User: The target is a LytTR family transcriptional regulator from Bacteroidota, possibly a single domain.

Target sequence: MIHISRSLPLPRPELVIRLESDASYTNIYYKNQPRPVLMSRTLLHFQRGLPSFWRVSKSALVNPAYVVGIVREDKKYYVRMTDDTLVLIARRRQEETLAALKAISQSD

Starting antibody Fv: VH: EVQLVESGGDLVKPGGSLKLSCAASGFTFSESTMSWVRQTPDKRLEWVATISTDGDKTYYPDTVKGRFTISRDNAKNTLYLQMSSLKSEDTAMYYCTRTDYGGGRGNSFMDYWGQGTSVTVSS VL: NIMMTQSPSSLAVSAGEKVTMNCKSSQSSGEIFVLRPQFAWYQQKPGQSPKLLIYWVSNRASGVPDRFTGSGSGTDFTLTISSVQTEDLAVYYCHQRLSYRHQTFGGGTKLEIK

Structure prediction before any mutation:
């Protein structure tokens, strides 16, 4: 672990569905909790501490444990999460995100 | 041990109202999405309502929307179903269910069901 | 509106036989790739409440014996019991959730055992 001021990891990261940037803050969405927890850290800070999460755009990290699948709508691609949220996949991340999903489905 | 105990089922006339309760124990109630599912006399199962952990989001099928209200009191570990404008087709055994409890790859559906409470709507 | 059609509506077999039952949905989930399909099977023994049997099409719930196998994709799903036991006498229901407000149970398949 790279020591960056000894920041604590998120409480119960296994229950985190996704993280979303809000300027210099991050909204953290927990399983079964429709209101997010706002943290005074950037999305990059959390990405470094959550290596298993997927960065699907500059504004979003998703937990693959809570991914239902991929939806295509109006030539845009989204990850559907177990809370029914659609998270936009940036164009440059579409191939890697789909490949990562296919790799999980083949190993499960 | 997870326990879900429904109560409040009764015989009511069409147009009447009834409030069902479900007492929960053996798990952290406030961390679970909860649902009501009913079983009609012909043994069909019908989803009736779902409520988020904090009670802010509620979901209903068109068949009961506007007539039924799901609610919860996390301090009392109790789930409720307020039923109004009752019809004969609402006659069923009503089950309290736990949904989406636990971490990521855990149970994602109704993993525990109560014993049910019987509602009969008859003139 | 989802319609879930189960077949057969009932069947009777001898202990030790293989059983296959089917569930067909009128509507797919709409994903171009599905990792965790929101489809489950429930078992209801006589005089008991329903019990979760299989979730995400093929994952057995805790305590469910290996003889129960779920499979399928899209709109067609199958529950197989490889060697039926007398305690498997039950009605089996499929369930699909497309979203929190769009979910439906099938009509059930009644399994009887000699």
């Amino acid at each position: 672990m790279i020591h960056i001021s000894r920041s604590l990891p998120l409480p119960r990261p296994e229950l985190v569905i996704r993280l979303e940037s809000d300027a210099s803050y991050t909204n953290i969405y927990y399983k079964n909790q429709p209101r997010p927890v706002l943290m005074s850290r950037t999305l990059l800070h959390f990405q470094r501490g959550l290596p298993s999460f997927w960065r699907v755009s500059k504004s979003a990290l998703v937990n693959p444990a809570y991914v239902v699948g991929i939806v295509r709508e109006d030539k845009k691609y989204y990850v559907r999460m177990t809370d029914d949220t659609l998270v936009l996949i940036a164009r440059r991340r579409q191939e890697e995100t789909l490949a990562a999903l296919k790799a999980i489905s083949q190993s499960d | 041990e997870v326990q879900l105990v429904e109560s409040g089922g009764d015989l009511v006339k069409p147009g009447g109202s009834l409030k069902l309760s479900c007492a929960a124990s053996g798990f952290t109630f406030s961390e679970s999405t909860m649902s009501w599912v009913r079983q009609t006399p012909d043994k069909r199962l019908e989803w009736v309502a779902t409520i988020s952990t904090d009670g802010d989001k509620t979901y209903y099928p068109d068949t009961v929307k506007g007539r039924f209200t799901i609610s919860r009191d996390n301090a009392k570990n109790t789930l409720y179903l307020q039923m109004s404008s009752l019809k004969s087709e609402d006659t069923a055994m009503y089950y309290c269910t736990r949904t989406d409890y636990g971490g990521g790859r855990g149970n994602s559906f109704m993993d525990y069901w109560g014993q049910g409470t019987s509602v009969t709507v008859s003139s | 509106n989802i319609m879930m059609t189960q077949s057969p509506s009932s069947l009777a077999v001898s202990a030790g036989e293989k059983v296959t039952m089917n569930c067909k949905s009128s509507q797919s989930s709409g994903e171009i790739f599905v990792l965790r399909p929101q489809f489950a099977w429930y078992q209801q023994k006589p005089g008991q409440s329903p019990k979760l049997l299989i979730y995400w099409v093929s994952n057995r719930a805790s305590g469910v014996p290996d003889r129960f196998t779920g499979s399928g994709s899209g709109t067609d799903f199958t529950l197989t019991i490889s060697s039926v036991q007398t305690e498997d006498l039950a009605v089996y229901y499929c369930h699909q959730r497309l979203s929190y407000r769009h979910q439906t149970f099938g009509g059930g398949t009644k399994l009887e055992i000699k």

Model: All structures and binding effects here are computed, not measured.

User: Numbering is sequential along each chain: H: is heavy, L: is light, and target residues have no prefix. The first step is L:p.Gly30Asn with L:p.Glu31Tyr, in CDR-L1. L:Gly30 has no stable contact; L:Glu31 lies against Gly69, Ile70 and Val71 and salt-bridges Arg80. Is the variant predicted to bind more tightly than the start?

Model: Yes, more tightly, so it becomes the reference. L:Asn30 forms a backbone hydrogen bond with Arg72. L:Tyr31 covers Val68, Gly69 and Val71 and hydrogen-bonds to Arg80. Its ring plausibly suits this nonpolar strand, though either substitution could be responsible.

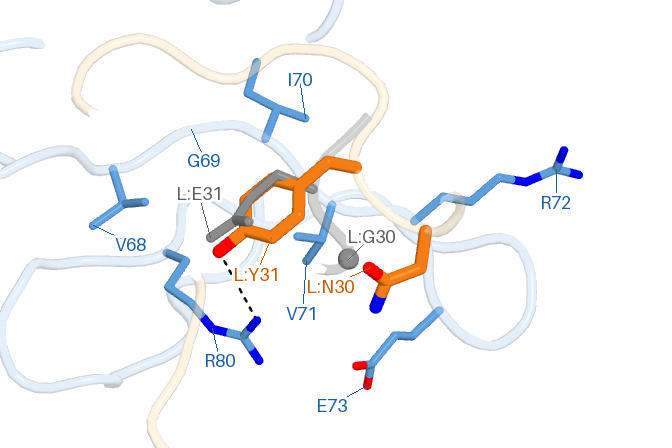
L:p.Gly30Asn and L:p.Glu31Tyr by Val68 to Glu73 and Arg80, with old side chains gray, new ones orange and target residues blue. Only one of the repeated predictions is pictured each time, with dashes for its possible hydrogen bonds; the description keeps to bonds found in a majority of the models.

User: L:p.Asn30Asp with L:p.Tyr31Pro replaces the residues just bonded to Arg72 and Arg80. Predicted gain, loss or neutral?

Model: A large loss. L:Asp30 has no lasting contact, and L:Pro31 only grazes Ile70. Proline cannot reach Arg80 and may distort the backbone pairing.

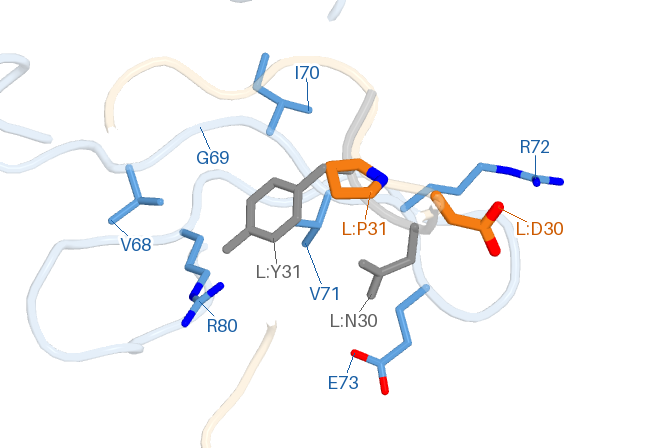
L:p.Asn30Asp and L:p.Tyr31Pro near Val71, Arg72 and Arg80.

User: Next come H:p.Arg105Tyr, L:p.Val34Pro and L:p.Leu35Met. H:Arg105 has no steady partner, and L:Val34 brushes Val68 and Gly69. L:Leu35 pairs backbones with Val68 and meets helix residues Leu101, Ile104 and Ser105. Where does the prediction place this variant?

Model: Far behind the reference. H:Tyr105 reaches Tyr66, L:Pro34 remains peripheral, and L:Met35 keeps the pairing, trading Ser105 for Val67. These contacts don't explain the drop; proline may strain the loop.

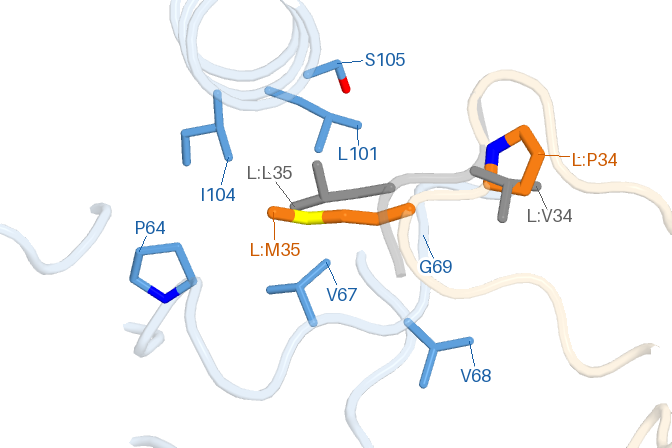
L:p.Val34Pro and L:p.Leu35Met near Val68, Leu101 and Ile104.

User: Consider H:p.Phe109Gly with L:p.Ile32Val. H:Phe109, in CDR-H3, makes no stable contact; L:Ile32 pairs backbones with Ile70 and rests on Ile70 and Tyr77. Is predicted binding worse?

Model: No, it's better, and this becomes the reference. L:Val32 keeps those contacts, and H:Gly109 makes none. L:Leu35 shifts from Leu101 to Val67, and L:Trp56 meets Thr82. The loops may settle differently, but the cause is unclear.

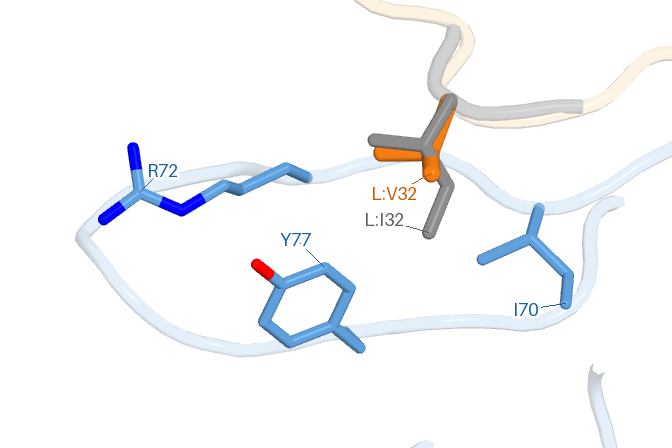
L:p.Ile32Val beside Ile70, Arg72 and Tyr77.

User: In H:p.Thr53Pro with L:p.Val57Ala, the threonine skims Pro34 and the valine has no steady partner. Is predicted binding gained or reduced?

Model: Neither; it's about unchanged, so the reference stays. Neither new residue holds a contact, and L:Trp56 leaves Thr82. These positions seem to contribute little.

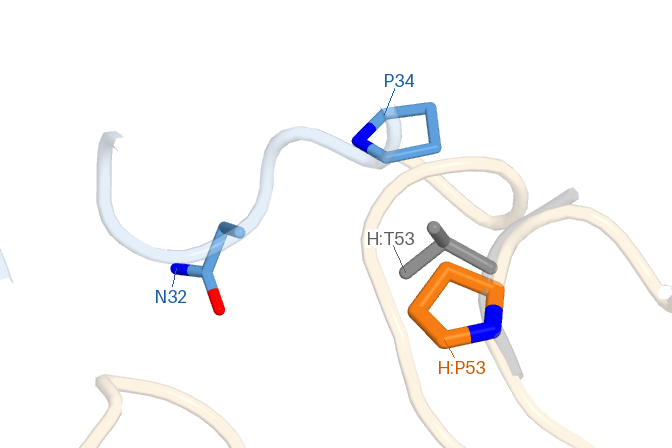
H:p.Thr53Pro near Asn32 and Pro34.

User: Now L:p.Tyr31Leu, L:p.Leu98Tyr and L:p.Tyr100His. L:Tyr31 covers the strand and bonds to Arg80. In CDR-L3, L:Leu98 grazes Arg80, while L:Tyr100 rests on Asp84 and bonds to it through its own backbone. Is modelled binding tighter?

Model: No, much weaker. L:Leu31 only brushes Ile70 and Val71, L:Tyr98 still grazes Arg80, and L:His100 loses the Asp84 bond. Leucine lacks tyrosine's flat face and hydroxyl, which probably contributes.

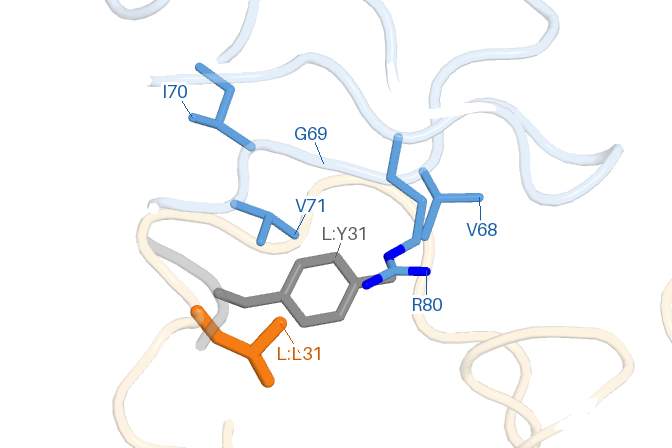
L:p.Tyr31Leu beside Val68, Val71 and Arg80.

User: Take L:p.Leu35Phe with L:p.Arg36Pro. Both old residues pair with Val68's backbone. L:Leu35 touches Val67, Ile104 and Ser105; L:Arg36 lies on Ala65 and bonds to Pro64's backbone. Predicted gain, loss or neutral?

Model: A large loss, with no reliable binding pose to read contacts from. Proline lacks the backbone NH used in strand pairing, and phenylalanine may crowd the helix.

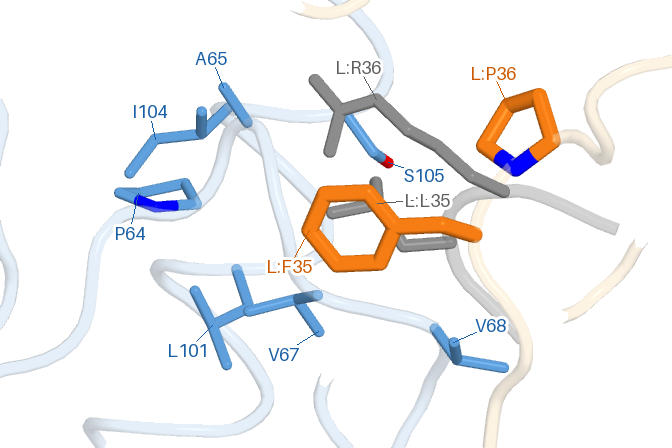
L:p.Leu35Phe and L:p.Arg36Pro near Pro64, Val68 and Ile104.

User: H:p.Tyr59Phe with L:p.Arg36Lys changes a tyrosine that brushes Asp84 and the arginine that holds Pro64, Ala65 and Val68. Where is this predicted to stand?

Model: Far behind the reference. H:Phe59 still brushes Asp84. L:Lys36 retains only the Val68 pairing, and L:Gln38 loses its contact with Val68. Arginine's broad, hydrogen-bonding guanidinium probably matters more than charge alone.

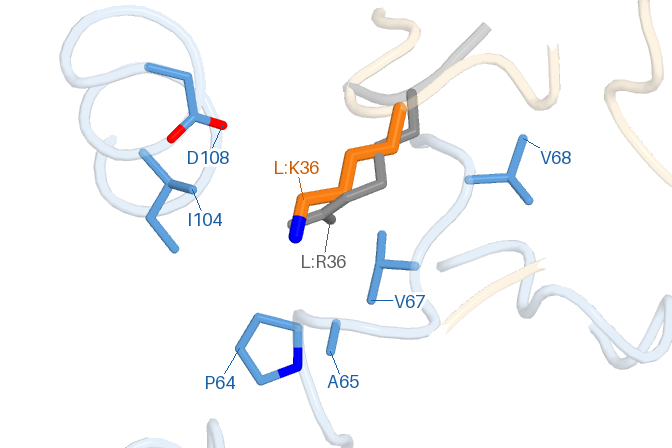
L:p.Arg36Lys near Pro64, Ala65 and Val68.

User: Then L:p.Leu35Ser, L:p.Gln38Phe and L:p.Ser99Gly. L:Leu35 sits between Val67 and the helix, L:Gln38 rests on Val68, and L:Ser99 skims Arg80 and Asp84. Is predicted binding worse?

Model: Yes, far worse. L:Ser35 keeps the pairing but otherwise touches only Leu101, L:Phe38 loses Val68, and L:Gly99 stays marginal. Lost nonpolar packing likely outweighs new salt bridges from L:Arg36 to Asp108 and L:Arg101 to Asp84.

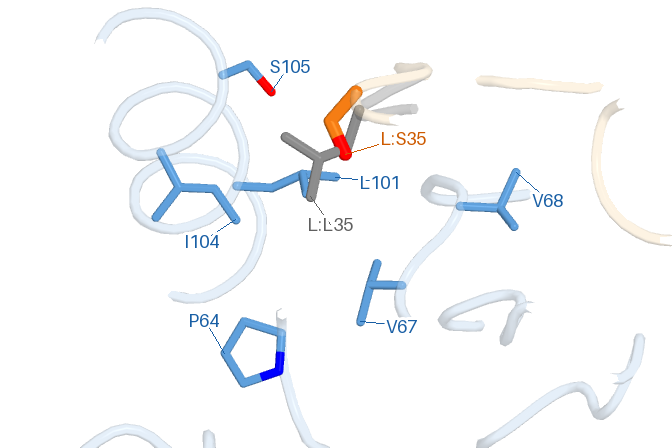
L:p.Leu35Ser near Val67, Leu101 and Ile104.

User: What about L:p.Asn30Phe with L:p.Leu35Ile? L:Asn30 touches Val71 and pairs with Arg72; L:Leu35 meets Val67, Val68, Ile104 and Ser105. Is computed binding gained or reduced?

Model: Reduced. L:Phe30 keeps Val71 but loses the Arg72 bond. L:Ile35 stays paired, exchanging Val67 and Ile104 for Leu101. The missing bond or isoleucine's different branching could be the cause.

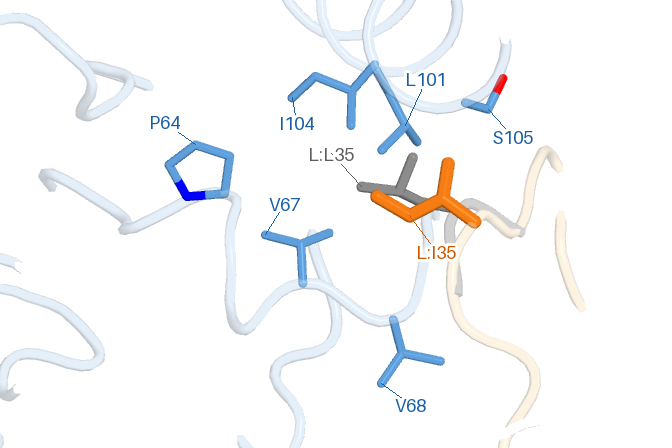
L:p.Leu35Ile near Val67, Leu101 and Ser105.

User: With H:p.Gly102Leu and L:p.Ser99Thr, both old residues make only glancing contacts: glycine with Lys31 and Asn32, serine with Arg80 and Asp84. Is tighter binding predicted?

Model: No, much weaker. H:Leu102 only skims Asn32. L:Thr99 presses on Arg80 and bonds to Asp84, but L:Tyr31 loses its Arg80 bond, L:Asn30 leaves Val71 and L:Gln38 leaves Val68. Added bulk may displace CDR-L1.

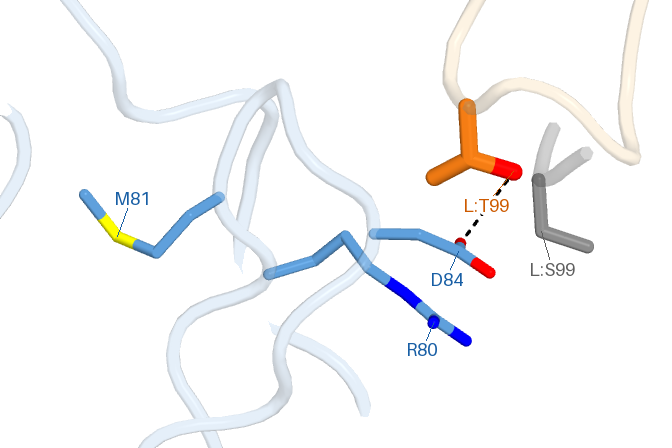
L:p.Ser99Thr beside Arg80, Met81 and Asp84.

User: Next is L:p.Phe33Tyr with L:p.Tyr100Asp. L:Phe33 pairs with Ile70 and lies against Leu98, Leu101 and Lys102; L:Tyr100 holds Asp84. Predicted gain, loss or neutral?

Model: A large loss. L:Tyr33 keeps those contacts and adds a hydrogen bond to Ser105. L:Asp100 still touches Asp84 but loses the backbone bond. Repulsion between the aspartates is plausible, though the new hydroxyl may also cost something.

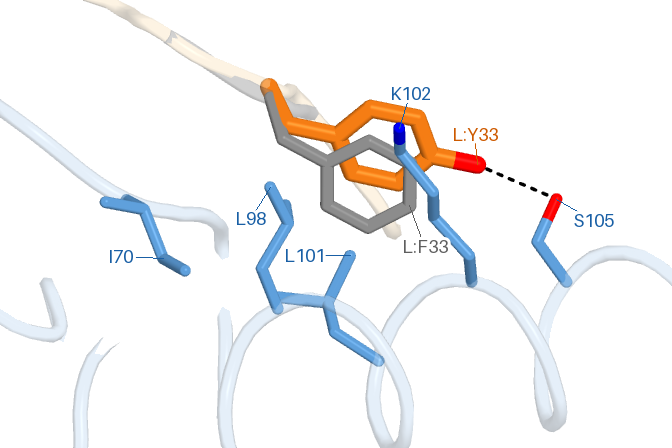
L:p.Phe33Tyr beside Leu98, Leu101 and Ser105.

User: Now H:p.Glu31Tyr, L:p.Pro37Thr and L:p.Arg101Ser. H:Glu31, in CDR-H1, grazes Asn32 and Gln33; the others have no stable contact. Where does the prediction put this variant?

Model: Ahead of the reference, which it replaces. H:Tyr31 lies against Asn32 and Pro34, while L:Thr37 and L:Ser101 hold no contacts. H:Arg105 gains Ala65, and L:Tyr100 gains Asp83. A ring against proline is often favorable, but its share isn't isolated.

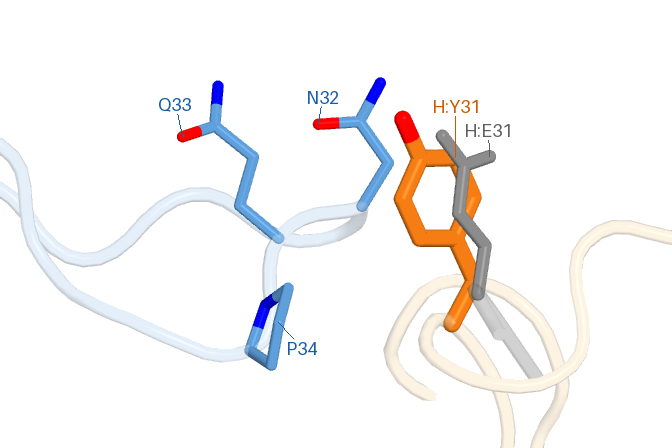
H:p.Glu31Tyr beside Asn32, Gln33 and Pro34.

User: Consider H:p.Gly103Glu with L:p.Phe33Trp. H:Gly103's backbone bonds to Lys31 and Thr82; L:Phe33 pairs with Ile70 and lies on the helix. Is predicted binding worse?

Model: Yes, worse. L:Trp33 keeps its contacts and adds packing on Ile70 and Ser105, but H:Glu103 loses both bonds. That close approach may need glycine's small size and flexibility.

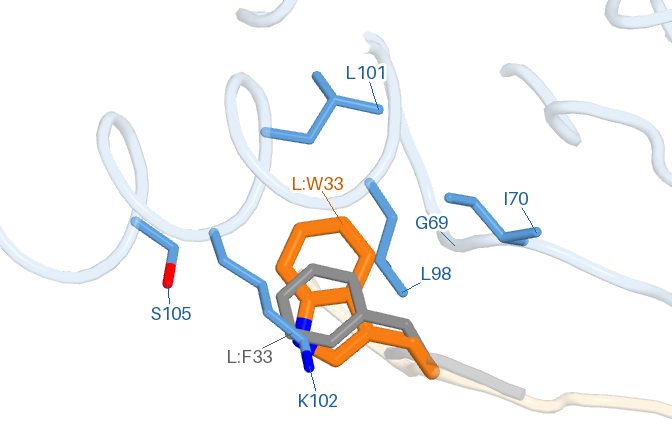
L:p.Phe33Trp beside Ile70, Leu101 and Ser105.

User: Which design is best overall, and what does this target want?

Model: The best combines the first, fourth and thirteenth steps. It is predicted to bind far better than the start, with a confidently modelled interface.

Final sequence: VH: EVQLVESGGDLVKPGGSLKLSCAASGFTFSYSTMSWVRQTPDKRLEWVATISTDGDKTYYPDTVKGRFTISRDNAKNTLYLQMSSLKSEDTAMYYCTRTDYGGGRGNSGMDYWGQGTSVTVSS VL: NIMMTQSPSSLAVSAGEKVTMNCKSSQSSNYVFVLRTQFAWYQQKPGQSPKLLIYWVSNRASGVPDRFTGSGSGTDFTLTISSVQTEDLAVYYCHQRLSYSHQTFGGGTKLEIK

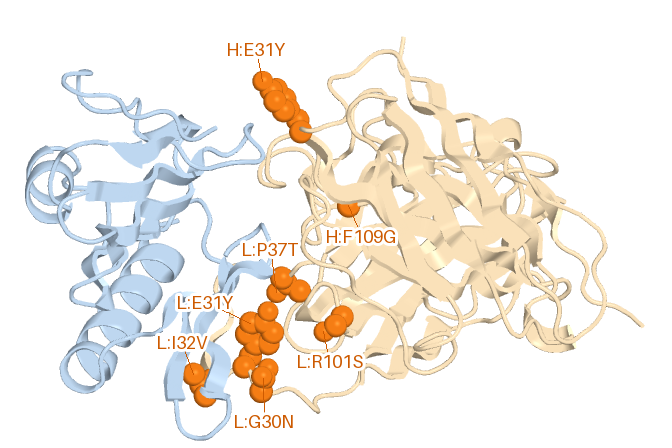
The final complex, with the target pale blue, the binder pale orange and side chains that differ from the start as orange spheres.

The predictions favor a CDR-L1 whose backbone pairs with Val68, Ile70 and Arg72. Along it, they favor L:Asn30, L:Tyr31 spanning the strand and Arg80, compact L:Val32 by Tyr77, nonpolar L:Phe33 and L:Leu35 toward the helix, L:Arg36 bonding to the Pro64 loop, and L:Gln38 on Val68. Support comes from L:Tyr100 on Asp83 and Asp84, aromatic H:Tyr31 on Pro34, and small H:Gly103 at Lys31 and Thr82.

They disfavor proline in the paired stretch, lysine or serine replacing L:Arg36 or L:Leu35 respectively, an acid facing Asp84, and new contacts that displace existing ones. Because substitutions always come in groups, each single-residue preference remains an inference.